# Side-chain choices in a minibinder against a leucine-rich repeat protein

The starting design is a helical, 69-residue minibinder that sits across the strands of a leucine-rich repeat domain-containing protein from Myxococcota and also meets its N-terminal segment.

Target sequence: MVGRARGRALYEFGWFYALFSSIGLAALTSGCDSPGASKEPAAQASSQAITAPAPTASPAATPTASPAASPAAPPKKKLADCPKDKVVTFTDQTLETVVRRQLRKESGPIERAELAKVKTLDLSQAPSNDELDPCIFPAFTGLKGLYLAPGKLDDLSPIKGLTQIESLRASATLIKDLSPLSGLTKLDRLDIGRTPVSDLKPLATLVNLTELQIDDTEVTDLTPLASLKKLSVLLLKRTRVSDVTPLKGLRELKHLYIEGSLVKDTTPLLGIPKLKIHE

Starting binder: MKIPDQAVAFMREHGLDEEEAQEFWFMVVDGLDSVGLGAALEEEEPSEDAQDLFEHYQKRMKRRLKRSR

This is the structural model for those sequences.
């Protein structure tokens, strides 16, 4: 399952670089193409970029087999202990690197006010994900997309005020409490698969959700989803969900994935037009 | 028509900037892979399911563009 992130990297698609390279002469020549000319073989170049990734086993999740050997559990940072300087102090080098790329600021000080300009944090390739720094993350006030790596992260409270978030991936983490998400009303895509989440009540107010992934979670009760009328794609594979009746009013639901769940009776869903159930 | 070709046409039609195009493409790739349809990116004629999901991500991106513009 893991190890596909490298094969999905946008940098491996030649057409993408041709469109957006600020230094690429090829991007300028592509910009001169007719808008209606979609015959460019950029897709063939991207298929070459999708060649099999290196045969490297994913190191995700295996390092935590024995927590007894970790005597120095690092204390979580508190907001009161945060530096008050206008200049951000990064203790996470991966986060600093991603932020600098987004701001196009390779070196020099970064002020907290500049973090509001960051729209996307793709941290999916980070070597660890144990904490969202409460001194930094609340300043990403313009953040629309947050994509986290697998890890020991168990606390989403640092993002509870980031009301512009539209997409969150926090899969393969130790998150249980979704209450920080209950005010993120712009959220339209949520992936919390492979987490110990069981309580979906915080999602009941997120009426803009169109895609929810809860594969490999401890969820059993779908009642909180009954009000999510825009939900179109729902993954609940390998859960202990058995009763899908709460979904019966979700007329926009197009794809439901129940492989390995306890669902035996899908007749409550017969009234949903054009629904495909993937067993 | 290949899904990558459709994605380029969509990006040009709606004037996506680099950040928007990266997010759209990430949604498409991650979304198809999550349901085992990642191979559809290389198919000349993607399956109906892959095409439906791709159109779902087009609609989702259109909604995001409306909010931000």
């Amino acid at each position: 399952m893991v190890g596909r992130a490298r094969g999905r990297a946008l940098y491996e698609f030649g057409w993408f670089y041709a469109l957006f390279s600020s230094i690429g002469l090829a991007a300028l020549t592509s910009g001169c193409d007719s808008p209606g000319a979609s015959k460019e073989p950029a897709a063939q170049a991207s298929s070459q970029a999708i060649t099999a990734p290196a045969p490297t086993a994913s190191p995700a999740a295996t390092p935590t087999a024995s927590p007894a050997a970790s005597p120095a559990a690092p204390p979580k940072k508190k907001l009161a202990d945060c530096p008050k300087d206008k200049v951000v102090t990064f203790t996470d080098q991966t986060l600093e690197t991603v932020v600098r790329r987004q701001l196009r600021k390779e070196s020099g000080p970064i002020e907290r006010a500049e973090l509001a300009k960051v729209k996307t944090l793709d941290l999916s390739q980070a070597p660890s994900n144990d904490e969202l720094d409460p001194c930094i993350f609340p300043a990403f006030t313009g953040l629309k997309g947050l994509y986290l790596a697998p890890g020991k992260l168990d606390d989403l409270s640092p993002i509870k005020g980031l009301t512009q978030i539209e997409s969150l991936r926090a899969s393969a983490t130790l998150i249980k409490d979704l209450s920080p998400l209950s005010g993120l009303t712009k959220l339209d895509r949520l992936d919390i698969g492979r987490t110990p989440v069981s309580d979906l009540k915080p999602l009941a107010t997120l009426v803009n959700l169109t895609e929810l992934q809860i594969d490999d979670t401890e969820v059993t009760d779908l009642t909180p989803l009954a009000s999510l009328k825009k939900l179109s794609v729902l993954l609940l594979k390998r859960t202990r969900v058995s009763d899908v009746t709460p979904l019966k009013g979700l007329r926009e639901l197009k794809h439901l994935y129940i492989e390995g769940s306890l669902v035996k009776d899908t007749t409550p869903l017969l009234g949903i037009p054009k629904l495909k159930i993937h067993e | 028509m290949k899904i990558p070709d459709q994605a380029v046409a969509f990006m040009r039609e709606h004037g996506l900037d680099e950040e928007e195009a990266q997010e759209f493409w990430f949604m498409v790739v991650d979304g198809l892979d999550s349901v085992g349809l990642g191979a559809a990116l290389e198919e000349e004629e993607p399956s109906e399911d892959a095409q439906d999901l791709f159109e779902h991500y087009q609609k989702r991106m259109k909604r995001r563009l409306k909010r931000s513009r």

Binder helices 1 and 2 cover a hydrophobic patch that includes target Trp15, Leu19 and Phe20. Helix 2 continues over the strands, while helix 4 runs along a highly charged surface from target Lys276 to Glu166. All structures and effects here come from computational prediction and scoring of the interface, not from measurement. Each design is compared with its parent, the best design up to that point.

## 1. Phenylalanine in place of Glu23

Computed binding goes down with this helix 2 mutation. The glutamate sits near the like charge of target Glu166, whereas phenylalanine rests against target Lys144. The binder also shifts, losing contacts from Val8 and Met11 to target Trp15 and from Trp25 to target Leu10. Those losses may outweigh any relief from repulsion.

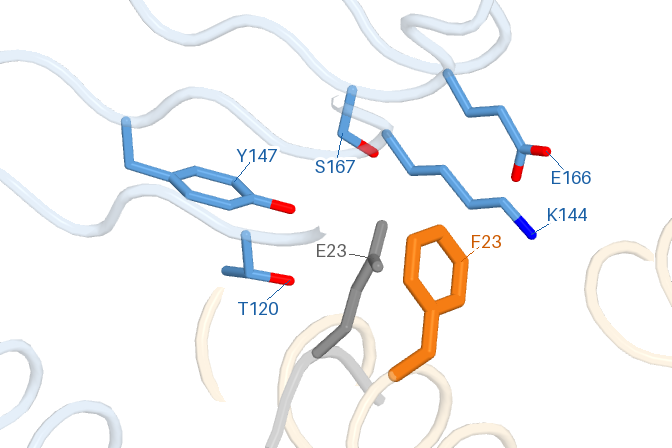
Phenylalanine (orange) in place of Glu23 (gray), with target Thr120, Lys144, Tyr147, Glu166 and Ser167 in blue. The close-ups each come from a single predicted structure, whose polar contacts are dashed; the description keeps to bonds found in a majority of the models.

## 2. Proline in place of Asp30

Proline sends computed binding sharply down. In the parent, Asp30 reaches from helix 2 to form salt bridges with target Arg169 and Arg189. The variant cannot be placed reliably, but proline removes the charge and tends to disrupt helices, and either could matter.

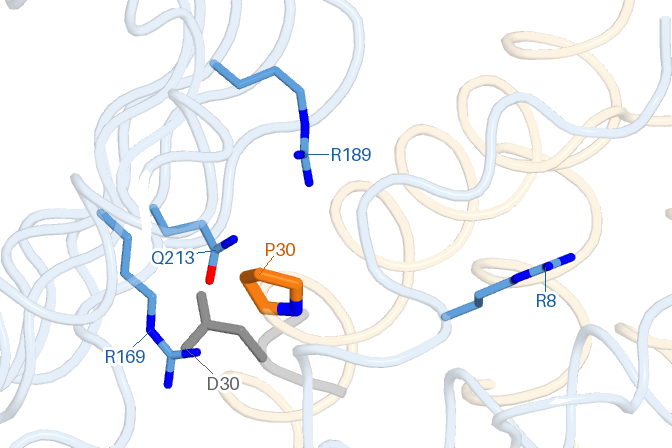
Proline in place of Asp30, with target Arg8, Arg169, Arg189 and Gln213.

## 3. Glycine in place of Asp30

With glycine, computed binding again goes far down, and the binder's position is uncertain. Glycine cannot pair with the target arginines and is also a poor helix former, so charge and backbone effects remain entangled.

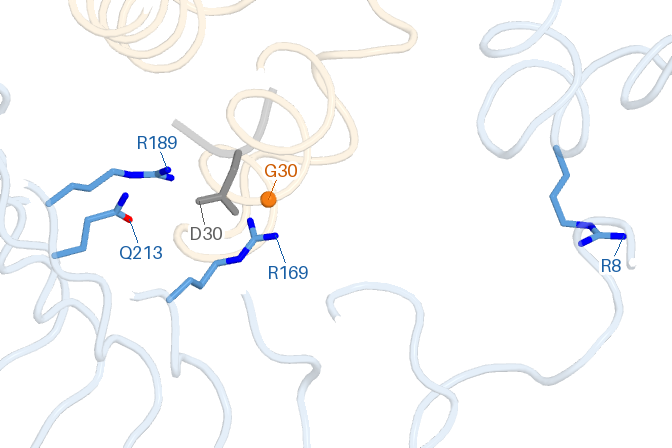
Glycine in place of Asp30, with target Arg8, Arg169, Arg189 and Gln213.

## 4. Glutamine in place of Glu23, glutamate in place of Asp33

Together, these helix 2 mutations take computed binding up substantially. Gln23 only grazes target Thr120 and Lys144, and no longer puts a negative charge near target Glu166. Glu33 lies against target Arg4, where Asp33 forms a salt bridge. The binder shifts and loses some hydrophobic contacts at Val8 and Trp25.

Less repulsion or glutamate's longer reach could contribute, but neither mutation is tested alone. Both carry forward into the new parent.

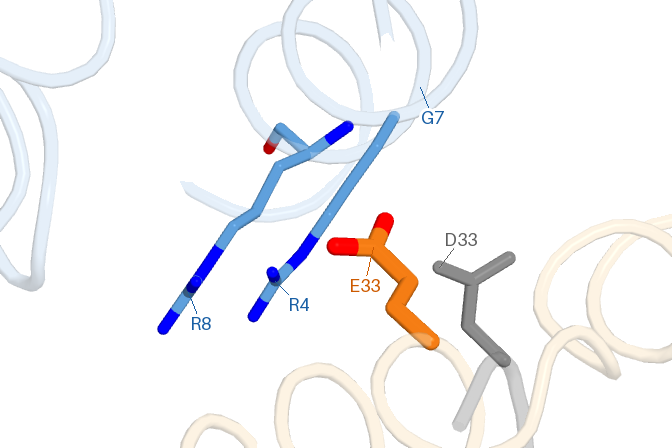
Glutamate in place of Asp33, with target Arg4, Gly7 and Arg8.

## 5. Lysine in place of Arg60

Computed binding goes down steeply with this helix 4 mutation. Both side chains touch target Asp188, form a salt bridge with target Glu211 and sit near the like charge of target Arg189. In the shifted pose, lysine adds a hydrogen bond to target Thr210, and binder Tyr57 gains one to target Glu211. These contacts do not explain the drop.

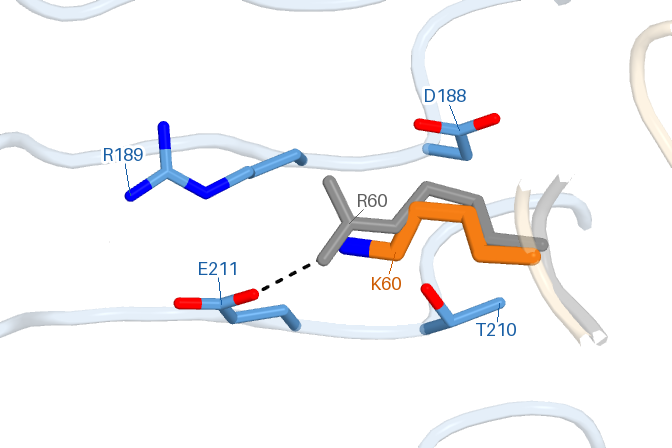
Lysine in place of Arg60, with target Asp188, Arg189, Thr210 and Glu211.

## 6. Aspartate in place of Glu19

The shorter acid leaves computed binding about the same. Glu19, early in helix 2, leans on target Lys119, while aspartate finds no consistent partner as the binder shifts. That contact appears dispensable, though the parent keeps Glu19.

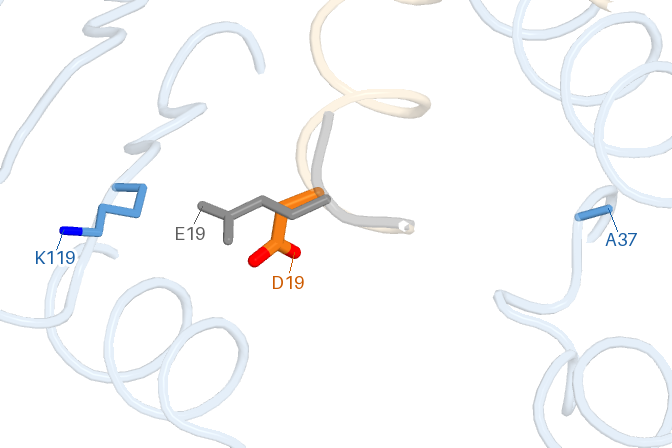
Aspartate in place of Glu19, with target Ala37 and Lys119.

## 7. Isoleucine in place of Leu53

This mutation brings computed binding down heavily. Either isomer touches target His255 from helix 4, but the binder moves. It gains some contacts elsewhere, while its Lys59 loses a salt bridge to target Glu252 and its Arg63 leaves target Lys230. Isoleucine branches closer to the backbone, which may alter how the helix settles on the strands.

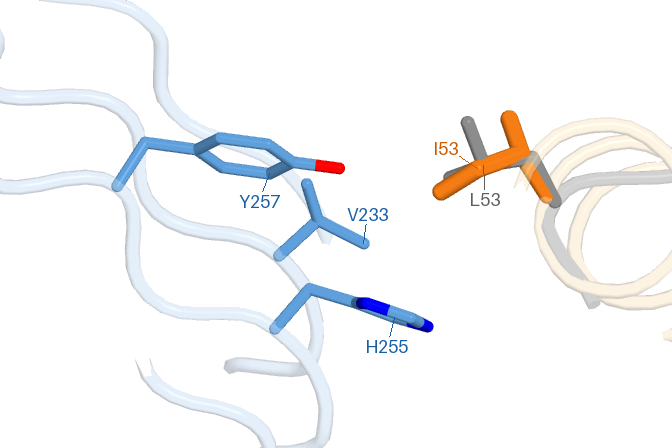
Isoleucine in place of Leu53, with target Val233, His255 and Tyr257.

## 8. Leucine in place of Phe26

Computed binding goes up by a large margin. Phe26 in helix 2 contacts target Asp122 and Tyr147; leucine keeps both and adds target Arg8 as the pose adjusts. A smaller, nonplanar side chain may fit better between the strands and the N-terminal loop. Leu26 joins the parent.

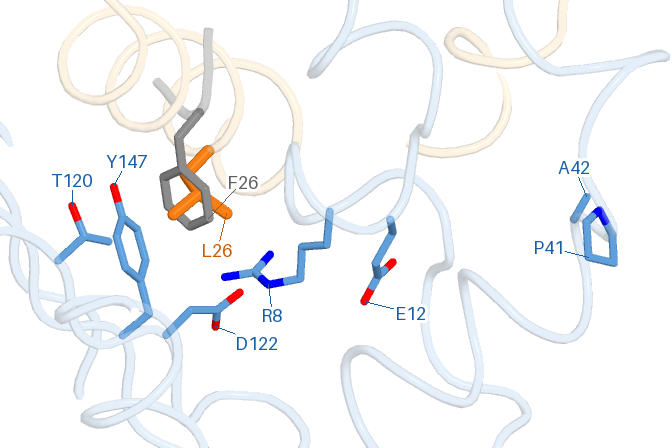
Leucine in place of Phe26, with target residues including Arg8, Asp122 and Tyr147.

## 9. Glutamine in place of Asp30

Here computed binding goes a long way down. In this parent, Asp30 forms salt bridges with target Arg8, Arg169 and Arg189. Glutamine preserves the contact with target Tyr147 but trades those bridges for a hydrogen bond to Arg189. The binder shifts, and its Glu33 also loses a salt bridge to target Arg8.

Because glutamine suits helices, lost negative charge is the simplest explanation shared by the glutamine, glycine and proline results.

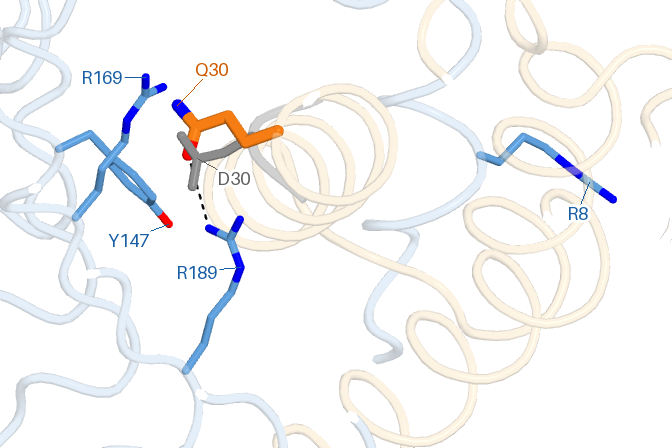
Glutamine in place of Asp30, with target Arg8, Tyr147, Arg169 and Arg189.

## 10. Aspartate in place of Leu53

Aspartate drives computed binding far down. Leucine rests on target His255, whereas the variant has no dependable placement to inspect. A short, charged side chain probably fills this site poorly and is costly to strip of water. Taken with isoleucine, this suggests that both shape and hydrophobicity matter.

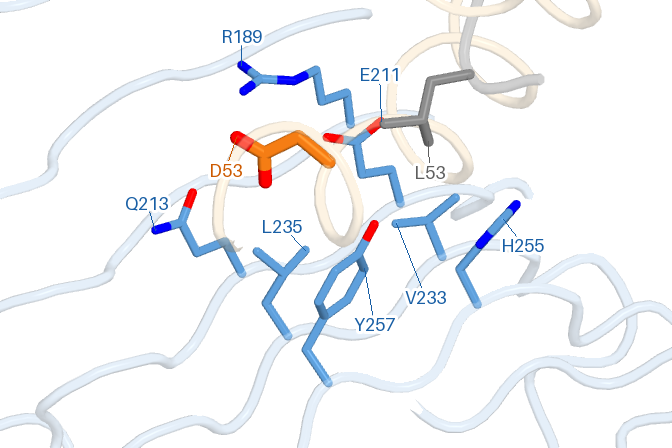
Aspartate in place of Leu53, overlaid on the parent's pose, with target residues including Glu211, Val233 and His255.

## 11. Valine in place of Arg60

Computed binding goes up with valine. Arginine offers a salt bridge to target Glu211 and a hydrogen bond to target Thr210, but holds positive charge beside target Arg189. Valine simply rests against Thr210. Binder Met27 and Tyr57 now contact target Arg189, and Tyr57 hydrogen-bonds to target Glu211.

Removing a long, positive side chain, which lysine does not achieve, may let neighbors settle around that target arginine. Val60 carries forward.

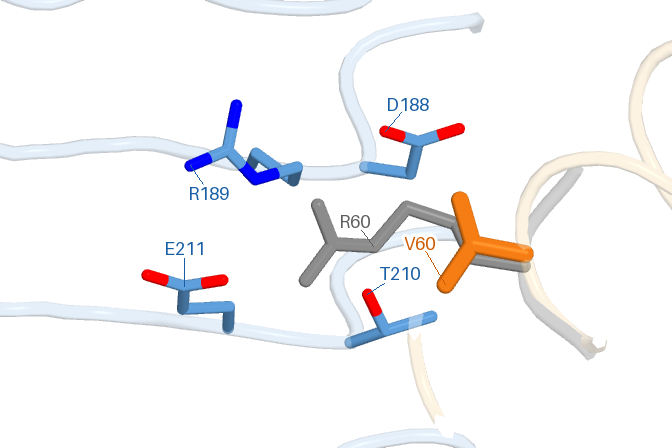
Valine in place of Arg60, with target Asp188, Arg189, Thr210 and Glu211.

## 12. Glutamate in place of Gly38

Computed binding holds roughly level after this helix 3 mutation. Glycine only brushes target Arg6, and glutamate makes no lasting contact. The shifted binder gains a contact with target Tyr257 and loses some with target Trp15 and Leu19. An acid near an arginine need not pair with it, and the parent retains Gly38.

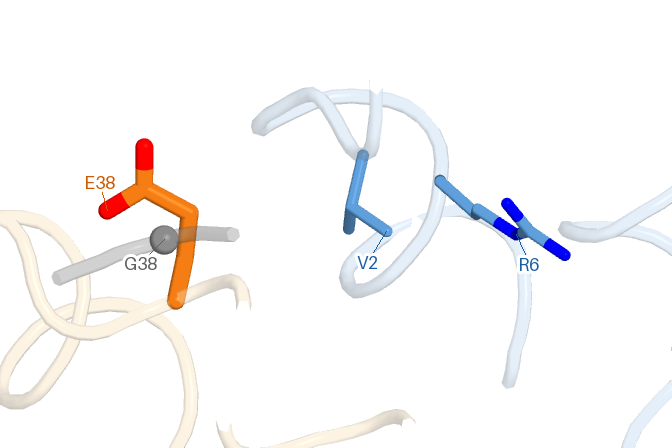
Glutamate in place of Gly38, with target Val2 and Arg6.

## 13. Asparagine in place of Gln23

Shortening the amide makes little difference to computed binding. Glutamine's contact with target Lys144 gives way to a hydrogen bond from asparagine to target Glu166. Either neutral amide seems to suit this spot between opposite charges. Gln23 stays.

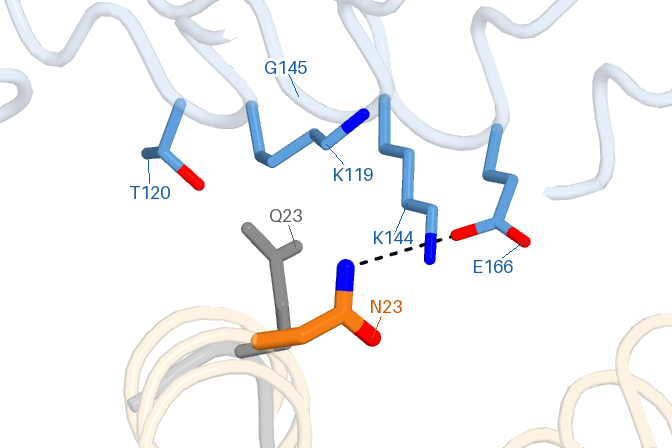
Asparagine in place of Gln23, with target residues including Lys144 and Glu166.

## 14. Isoleucine in place of Pro4, tyrosine in place of Arg64

Computed binding goes down sharply for this pair. In helix 1, Pro4 has no regular partner, while isoleucine reaches target Tyr17 and Phe20. In helix 4, Arg64 forms salt bridges with target Glu166 and Asp188 and a hydrogen bond with target Ser167; tyrosine instead touches target Lys144, and the binder adopts a different pose. Losing that polar network is a plausible cause, but the two mutations cannot be separated. Neither is kept.

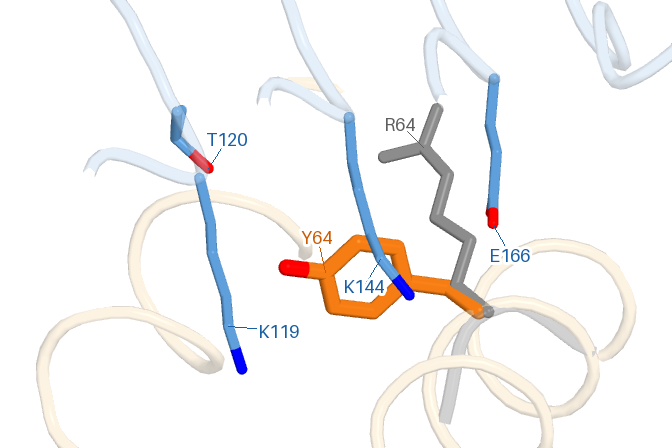
Tyrosine in place of Arg64, with the parent overlaid on the new pose beside target Lys119, Thr120, Lys144 and Glu166.

## What this target wants

Design 11 is the best overall, combining Gln23, Leu26, Glu33 and Val60. Its computed binding is far above the start's, and its interface is predicted with confidence.

Final binder: MKIPDQAVAFMREHGLDEEEAQQFWLMVVDGLESVGLGAALEEEEPSEDAQDLFEHYQKVMKRRLKRSR

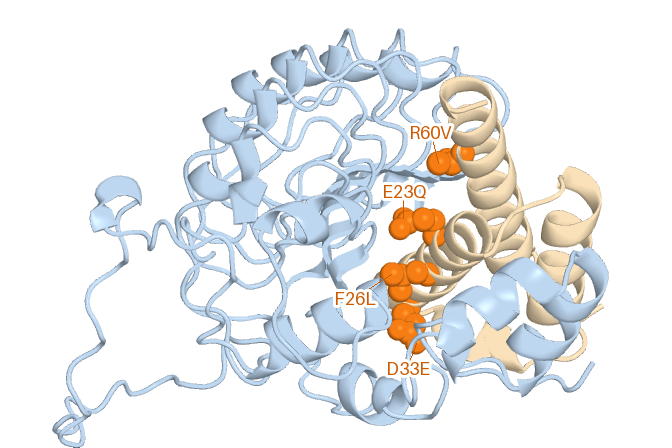
The final complex, with the target pale blue, the binder pale orange and side chains that differ from the start as orange spheres.

On binder helix 2, the predictions favor a negative charge at position 30, facing target Arg8, Arg169 and Arg189, and leucine over phenylalanine at 26. They also favor a neutral amide at 23 together with glutamate at 33, which pairs with target Arg6 and Arg8 in the final model. Binder Val8, Met11, Ala21 and Trp25 cover the hydrophobic N-terminal patch, although no mutation tests them.

On helix 4, the predictions favor leucine at 53, near target Val233, and small, uncharged valine at 60. Arginine at 64, facing target Glu166 and Asp188, is probably worth keeping. Binder positions 19 and 38 tolerate the acids tried without benefit. The choices predicted to hurt are removing the charge at 30, phenylalanine at 23, isoleucine or aspartate at 53, lysine at 60, and isoleucine at 4 combined with tyrosine at 64.